The target is an anti-sigma regulatory factor from Actinokineospora globicatena, possibly a single domain of the full protein. Its binding site is mostly helical, with exposed leucines beside acidic and basic side chains.

Target sequence: MELRVDASHSQLPLVRTVSAAVAMRRDYDIDSIADLRLLVDEACAMLLGRAVPFGTLEVRLQVAEGGVLVRCVVPVLDEVPLERSGLGWTLVSSLAEWVRDEVRPGPVFSELVIEFGMANRTGQE

Starting design, a 67-residue minibinder: PSAREQIHALLERLLGEGKISLLVVVRVLTRLLEMAPFYPESELVEVAKEILAEEVPKAEEEARRNN

Modelled complex:
């Protein structure tokens, strides 16, 4: 699933709702859904401070064996790496199974990417 | 600064000073995300502080029971 919205904090409630729905359709337990909502919110919020004016936030969720993969992308004006010293990074890096970030150069705007994977814990486990 | 920035700064400071655990930070923010749609932004810092006041004692009691 892929969601594209204006890169503004006002869109985060929608992003959280869609992310939770993806996990609920796969019978993830309520704690895993809550963690996913929090981490999607934190990851996107870190990117929004860097997004170009009127940029688009892209959020991709892929259900894979053993978990969900989340990829968040915004356009940026420079190639400065994502800052890893804040509370948002601490939350994502601590609760996710793995996290990574990158800056992909582009001809007009570069892309700032954060990607993380969360293990799914269904109510059957 | 926005309510989010103020709340993050508060939690980050308490976490860095060792006064709360990451578990408490997660619980506060999780509940805040659930409650935020029902409050104006001007009240969110106080809502977060109230949640924090509830969650710290719970986490301390749980830690004692697990030892």
């Amino acid at each position: 699933m892929e969601l594209r919205v204006d890169a503004s904090h006002s869109q985060l409630p929608l992003v959280r709702t869609v992310s939770a729905a993806v996990a609920m359709r796969r019978d993830y337990d309520i704690d895993s859904i809550a963690d996913l909502r929090l981490l999607v919110d934190e990851a996107c919020a870190m990117l929004l401070g860097r997004a170009v004016p009127f940029g688009t936030l892209e959020v991709r969720l892929q259900v894979a064996e053993g978990g969900v993969l989340v990829r968040c992308v915004v356009p940026v004006l420079d190639e400065v790496p994502l800052e890893r010293s804040g509370l948002g990074w601490t939350l994502v890096s601590s609760l996710a199974e793995w996290v990574r970030d990158e800056v992909r150069p582009g001809p007009v705007f570069s892309e700032l990417v954060i990607e993380f994977g969360m293990a799914n814990r269904t109510g059957q486990e | 600064p926005s309510a989010r920035e103020q709340i993050h700064a508060l939690l980050e400071r308490l976490l860095g000073e060792g006064k709360i655990s990451l578990l408490v930070v997660v619980r506060v923010l999780t509940r805040l995300l659930e409650m935020a749609p029902f409050y104006p932004e001007s009240e969110l810092v106080e809502v977060a502080k109230e949640i924090l006041a509830e969650e710290v004692p719970k986490a301390e009691e749980e830690a004692r029971r697990n030892n």

The binder initially meets the site through R4 and H8 on helix 1 and V25, V26, L29 and L33 on helix 2. Every structure and outcome here comes from computational prediction, and none is measured. Each step changes the incumbent, the best design so far, and is compared with it.

## Step 1: position 12

Binder E12, on helix 1, only grazes target S85, G86 and L87. What does reversing its charge with E12R do?

Result: The modelled interaction gets much weaker. R12 hydrogen-bonds to the backbone of target S85, so the contacts alone do not explain the loss.

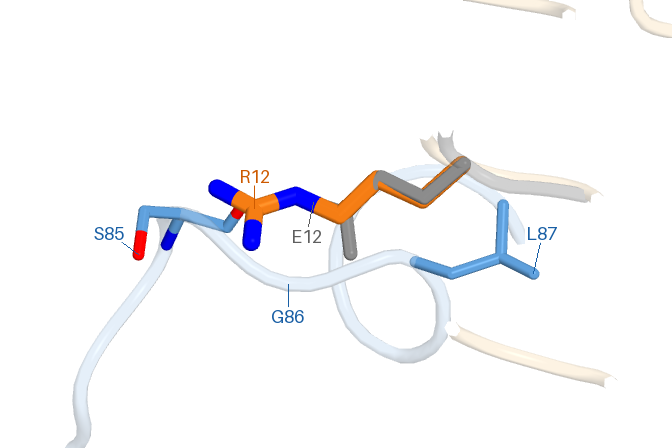
E12R near target S85, G86 and L87, with the old side chain gray, the new one orange and target residues blue. Dashes in these pictures mark polar contacts in a single prediction; the description keeps to bonds found in a majority of the models.

## Step 2: position 34

Binder E34, on helix 2, makes slight contact with target R37. How does the shorter acid of E34D fare?

Result: It is predicted to bind better and becomes the incumbent. D34 forms a salt bridge with target R37, and binder L11 gains contact with target L87. The shorter side chain probably holds its carboxylate in a better place for the arginine.

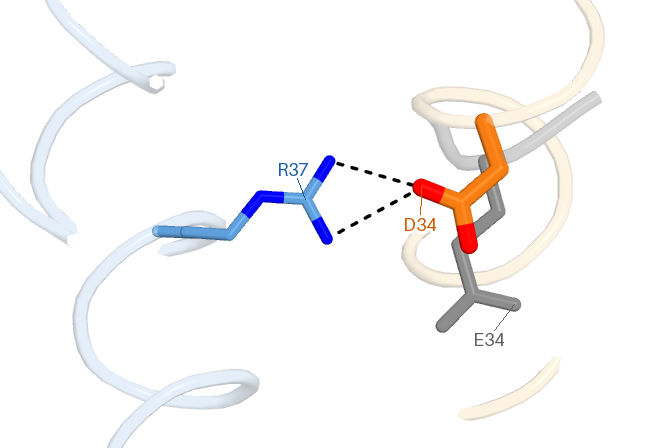
E34D beside target R37.

## Step 3: position 8

Binder H8, on helix 1, hydrogen-bonds to target E42 and rests against target L87. What follows from H8N?

Result: The change is predicted to be strongly deleterious. N8 keeps the leucine contact but loses the hydrogen bond. Asparagine can donate such bonds, but is probably too short to reach here.

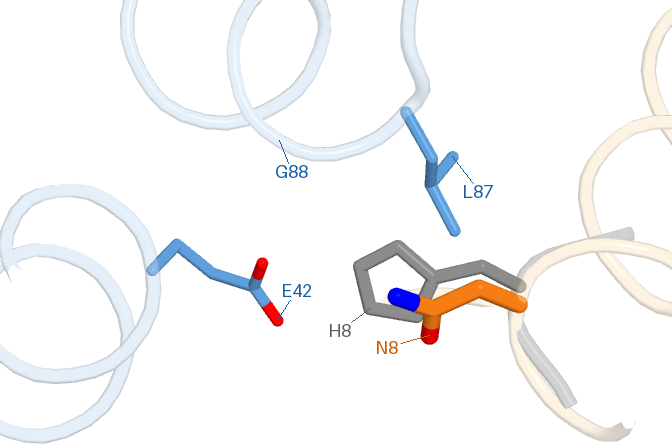
H8N with target E42, L87 and G88.

## Step 4: position 33

Binder L33, on helix 2, sits against target R16, L38 and D41. What happens with L33R?

Result: The design ranks far lower, and the prediction cannot place it reliably. Although arginine could pair with target D41, it may be repelled by target R16 and R37 and be a poor partner for target L38.

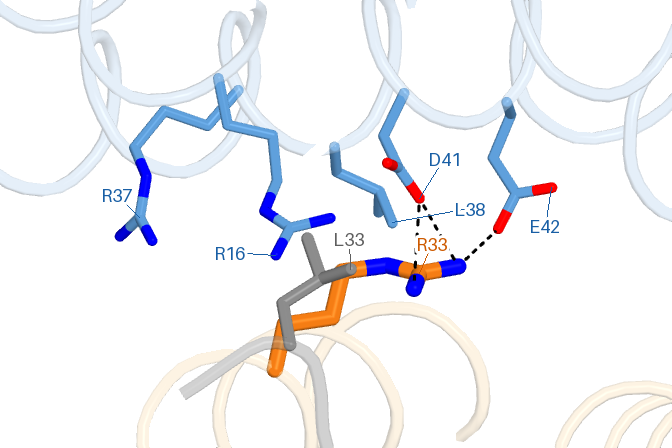
L33R with target R16, R37, L38, D41 and E42.

## Step 5: positions 11 and 22

Binder L11, on helix 1, leans on target L87, while L22, on helix 2, brushes target L91 and S94. How do the aromatic rings of L11F + L22W fare?

Result: The pair is predicted to destabilize the complex greatly. F11 retains target L87, W22 spreads across target L87, T90, L91 and S94, and binder E12 gains packing and a backbone hydrogen bond with target L87. However, binder V26 loses target L38, suggesting that the added bulk shifts helix 2.

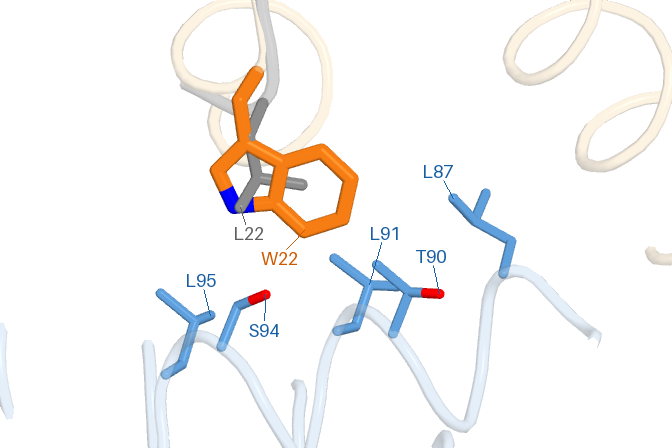
L22W with target L87, T90, L91, S94 and L95.

## Step 6: positions 22 and 26

Binder L22 lightly touches target L91 and S94, and V26, a turn further along, nestles against target L38 and L95. What is the effect of L22Y + V26W?

Result: Predicted binding is much worse, with no dependable placement of the binder. Two large rings may overcrowd this leucine patch, though their effects cannot be separated.

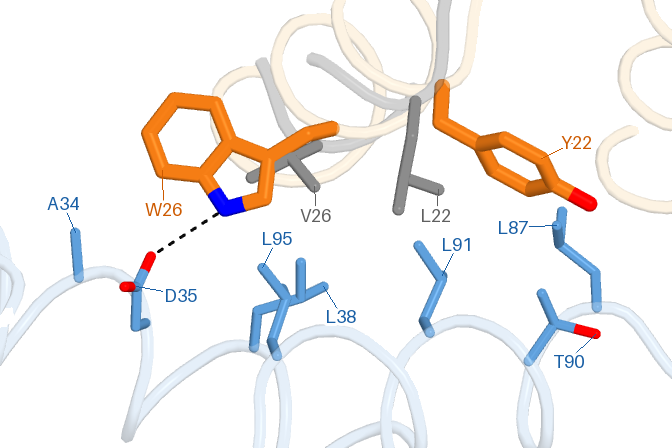
L22Y + V26W with target A34, D35, L38, L87, T90, L91 and L95.

## Step 7: positions 4 and 29

Binder R4, on helix 1, forms salt bridges with target D41 and E42. Binder L29, on helix 2, now just skims target L38, E42, L87 and L91. What does R4E + L29N do?

Result: The variant ranks far lower and its binding mode is uncertain. E4 would face acids of like charge, and N29 would put a polar amide among leucines. Either could account for the loss.

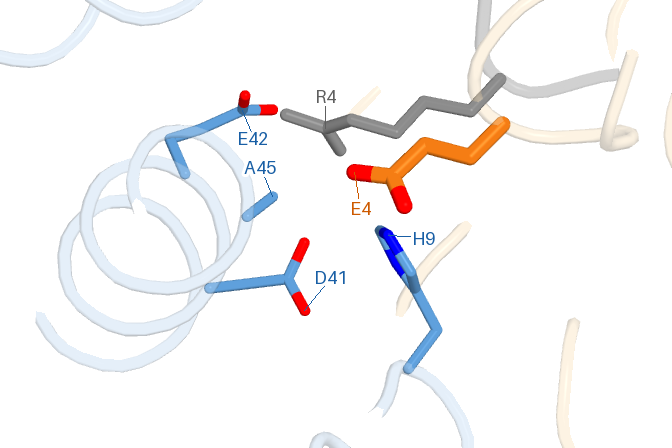
R4E with target H9, D41, E42 and A45.

## Step 8: positions 29 and 33

Binder L29 has faint contacts around target L38, and L33 lies against target R16, L38 and D41. How do their isomers perform in L29I + L33I?

Result: The modelled interaction weakens sharply. I29 settles against target L38, but I33 keeps only target R16 and L38, and binder V26 loses target L38. Isoleucine branches closer to the backbone, so shape probably matters here as well as hydrophobicity.

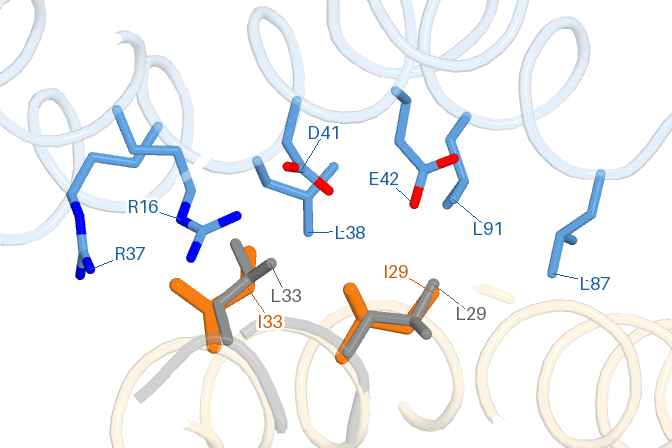
L29I + L33I with target R16, R37, L38, D41, E42, L87 and L91.

## Step 9: positions 11 and 12

Binder L11 contacts target L87, and E12 hovers by target S85, G86 and L87. What comes of L11Y + E12K?

Result: The combination is predicted to be highly deleterious. Y11 scarcely reaches target L87, while K12 hydrogen-bonds to the backbone of target S85. This echoes step 1, hinting that positive charge suits position 12 poorly, although the tyrosine may also contribute.

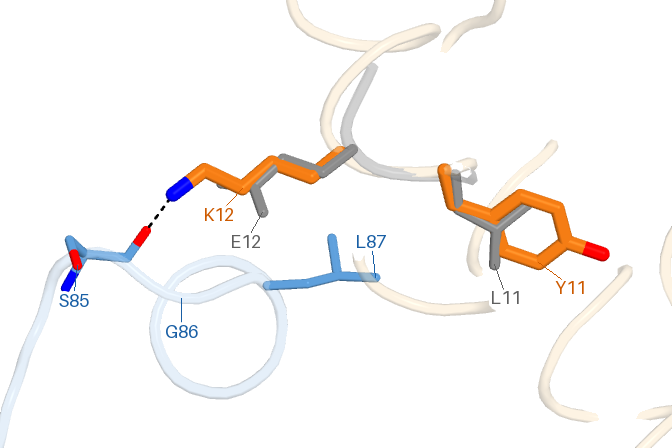
L11Y + E12K with target S85, G86 and L87.

## Step 10: position 35

Binder M35, on helix 2, has no consistent contact with the target. What does M35E do?

Result: It is predicted to be neutral, and the incumbent stays. E35 also remains clear of the target, which probably explains why the added charge matters little.

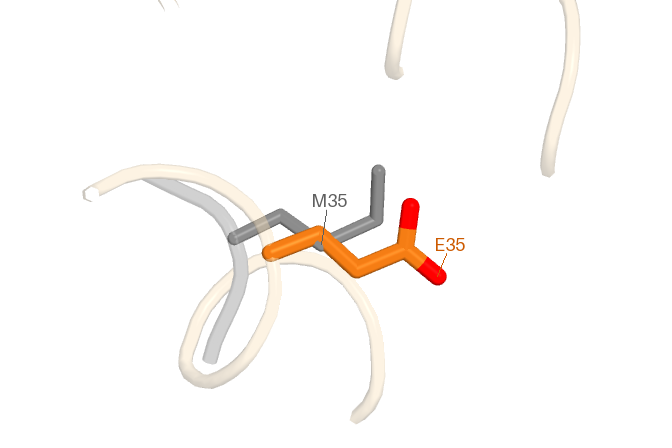
M35E, with no target residue close enough to be drawn.

## Step 11: position 30

Binder T30, on helix 2, grazes target A34 and L38. What happens when T30V swaps its hydroxyl for a methyl group?

Result: The design ranks about the same and is not kept. V30 makes fuller contact with both target residues, as suits a nonpolar side chain, but apparently adds too little to matter.

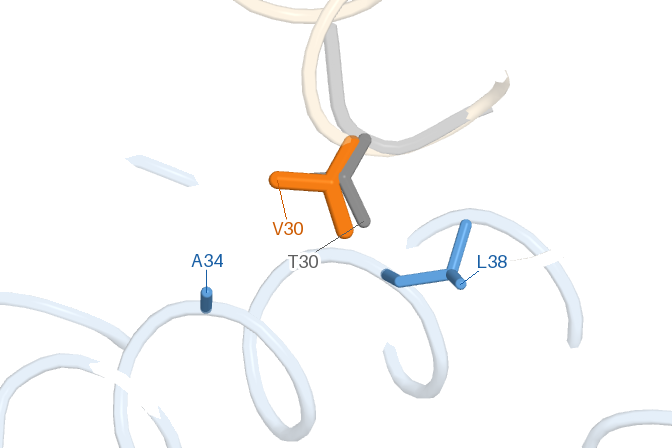
T30V with target A34 and L38.

## Step 12: positions 26 and 33

Binder V26 meets target L38 and L95, and L33 meets target R16, L38 and D41. How does V26I + L33Y compare?

Result: The pair is predicted to bind much worse. Both positions keep their partners, and Y33 adds a hydrogen bond to target E42, so the contacts offer no clear explanation. Crowding by I26 or the cost of burying a hydroxyl could be involved.

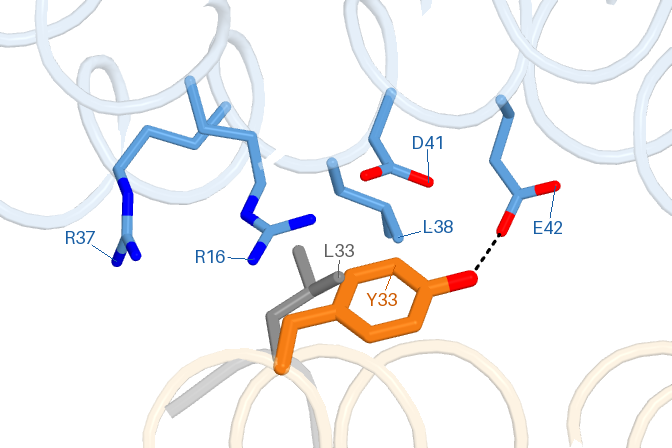
L33Y with target R16, R37, L38, D41 and E42.

## Step 13: positions 8 and 25

Binder H8 bonds to target E42 and shares target L87 with binder V25, on helix 2. What is the effect of H8M + V25K?

Result: The modelled interaction becomes far weaker, and no reliable arrangement of the complex emerges. Methionine cannot replace histidine's hydrogen bond, and lysine would bring charge to a nonpolar contact, so both are plausible causes.

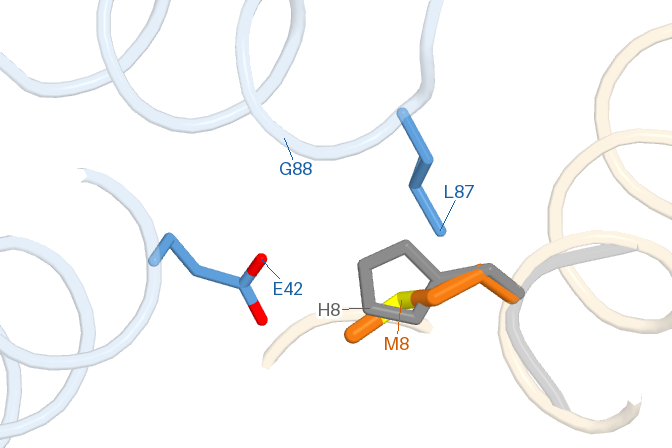
H8M, laid onto the earlier design's pose, with target E42, L87 and G88.

## Step 14: positions 8 and 33

Binder H8 links target E42 and L87, while L33 touches target R16, L38 and D41. What does H8M + L33F do?

Result: The variant ranks far lower. F33 keeps the leucine's partners and adds target R37. Binder E12 and L22 gain contact with target L87 and L91 respectively, while binder L11 loses target L87. M8 still touches target L87 but makes no bond to target E42, a likely cost given step 3.

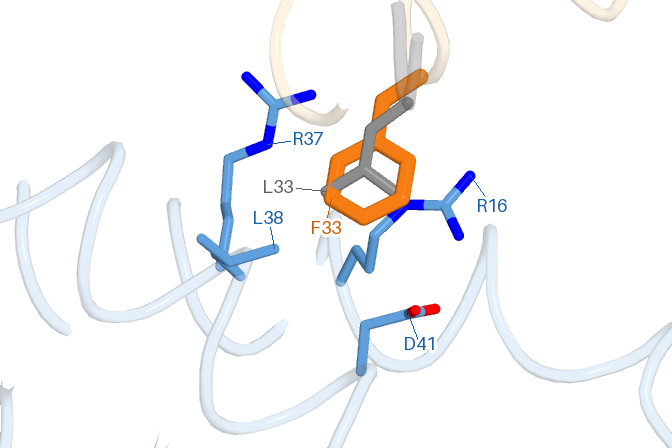
L33F with target R16, R37, L38 and D41.

## Step 15: position 22

Binder L22 has only glancing contact with target L91 and S94. How does the smaller side chain of L22V fare?

Result: Predicted binding is worse. V22 just brushes target L91, S94 and L95, and binder V25 gains target L91. The contacts say little about why, though valine's lower helix propensity may contribute.

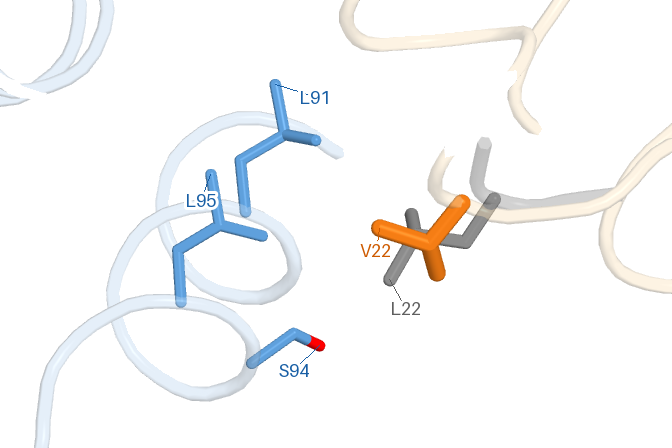
L22V with target L91, S94 and L95.

## Step 16: positions 32 and 33

Binder L32, on helix 2, makes no lasting target contact, and L33 rests on target R16, L38 and D41. What follows from L32M + L33F?

Result: The pair is predicted to stabilize the complex, and it joins E34D in the new incumbent. F33 extends the contact to target R37, while M32 stays off the interface. Binder E12 gains packing and a backbone hydrogen bond with target L87, and binder L22 engages target L91, although binder V26 loses target L95.

The flat ring probably fits well along the arginine side chains, but no variant isolates it from L32M. The contrast with step 14 suggests that H8M drives that earlier loss.

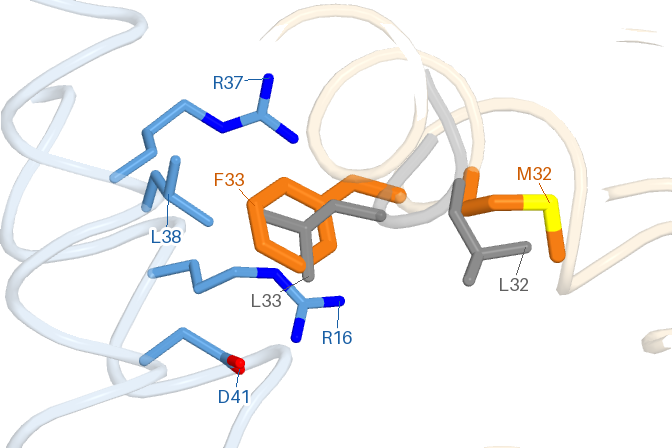
L32M + L33F with target R16, R37, L38 and D41.

## Step 17: positions 29 and 33

Binder L29 now sits against target L38, and F33 covers target R16, R37, L38 and D41. What does L29T + F33L do?

Result: The modelled interaction gets weaker, so the incumbent stays. T29 only skims target L38 and L91, and L33 loses target R37. Binder V26 trades target L38 for L95, binder L22 loses target L91, and binder E12 loses its backbone hydrogen bond. Both smaller side chains may loosen the fit.

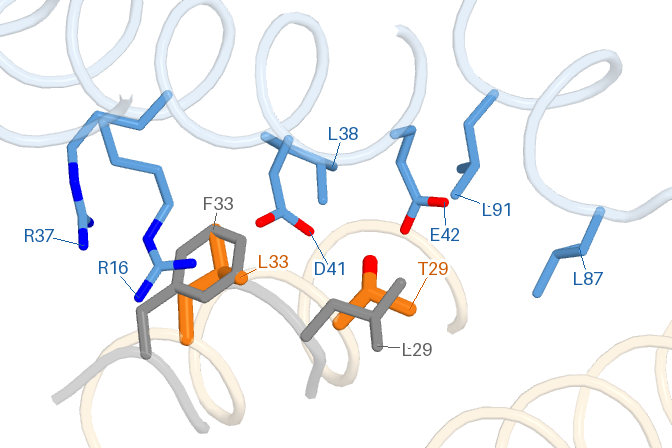
L29T + F33L with target R16, R37, L38, D41, E42, L87 and L91.

## The final design

The best design is that of step 16, carrying L32M + L33F + E34D. It is predicted to bind far better than the start, with a confidently modelled interface.

Final sequence: PSAREQIHALLERLLGEGKISLLVVVRVLTRMFDMAPFYPESELVEVAKEILAEEVPKAEEEARRNN

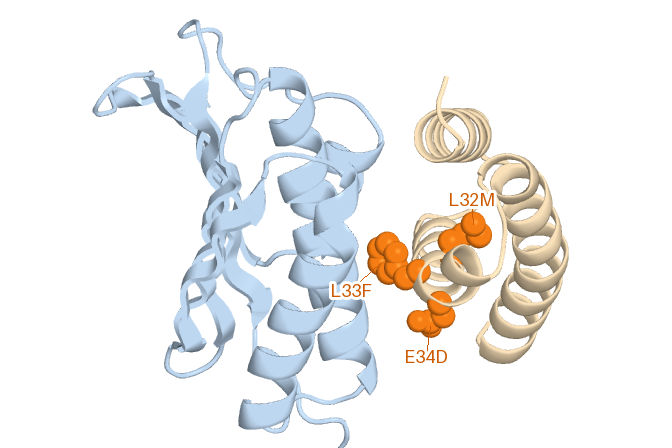
The final complex, with the target pale blue, the binder pale orange and side chains that differ from the start as orange spheres.

## What this target wants

The predictions favor a nonpolar core bordered by matched polar contacts. On binder helix 1, R4 pairs with target D41 and E42, and H8 hydrogen-bonds to target E42. Binder H8, L11 and E12 gather around target L87, with E12 also bonding to its backbone.

On binder helix 2, the predictions favor modest aliphatic side chains: L22 and V25 against target L91, and V26 and L29 against target L38. Phenylalanine at 33, kept together with M32, spans target R16, R37, L38 and D41, and aspartate at 34 suits target R37. Position 30 accepts threonine or valine, and 35 tolerates glutamate.

The single changes argue against asparagine at 8, arginine at 12 or 33, and valine at 22. Paired changes warn, less conclusively, against an acid at 4, methionine at 8, large rings at 11, 22 or 26, lysine at 12 or 25, polar or beta-branched residues at 29, and isoleucine or tyrosine at 33. Extra contacts alone do not ensure stronger predicted binding.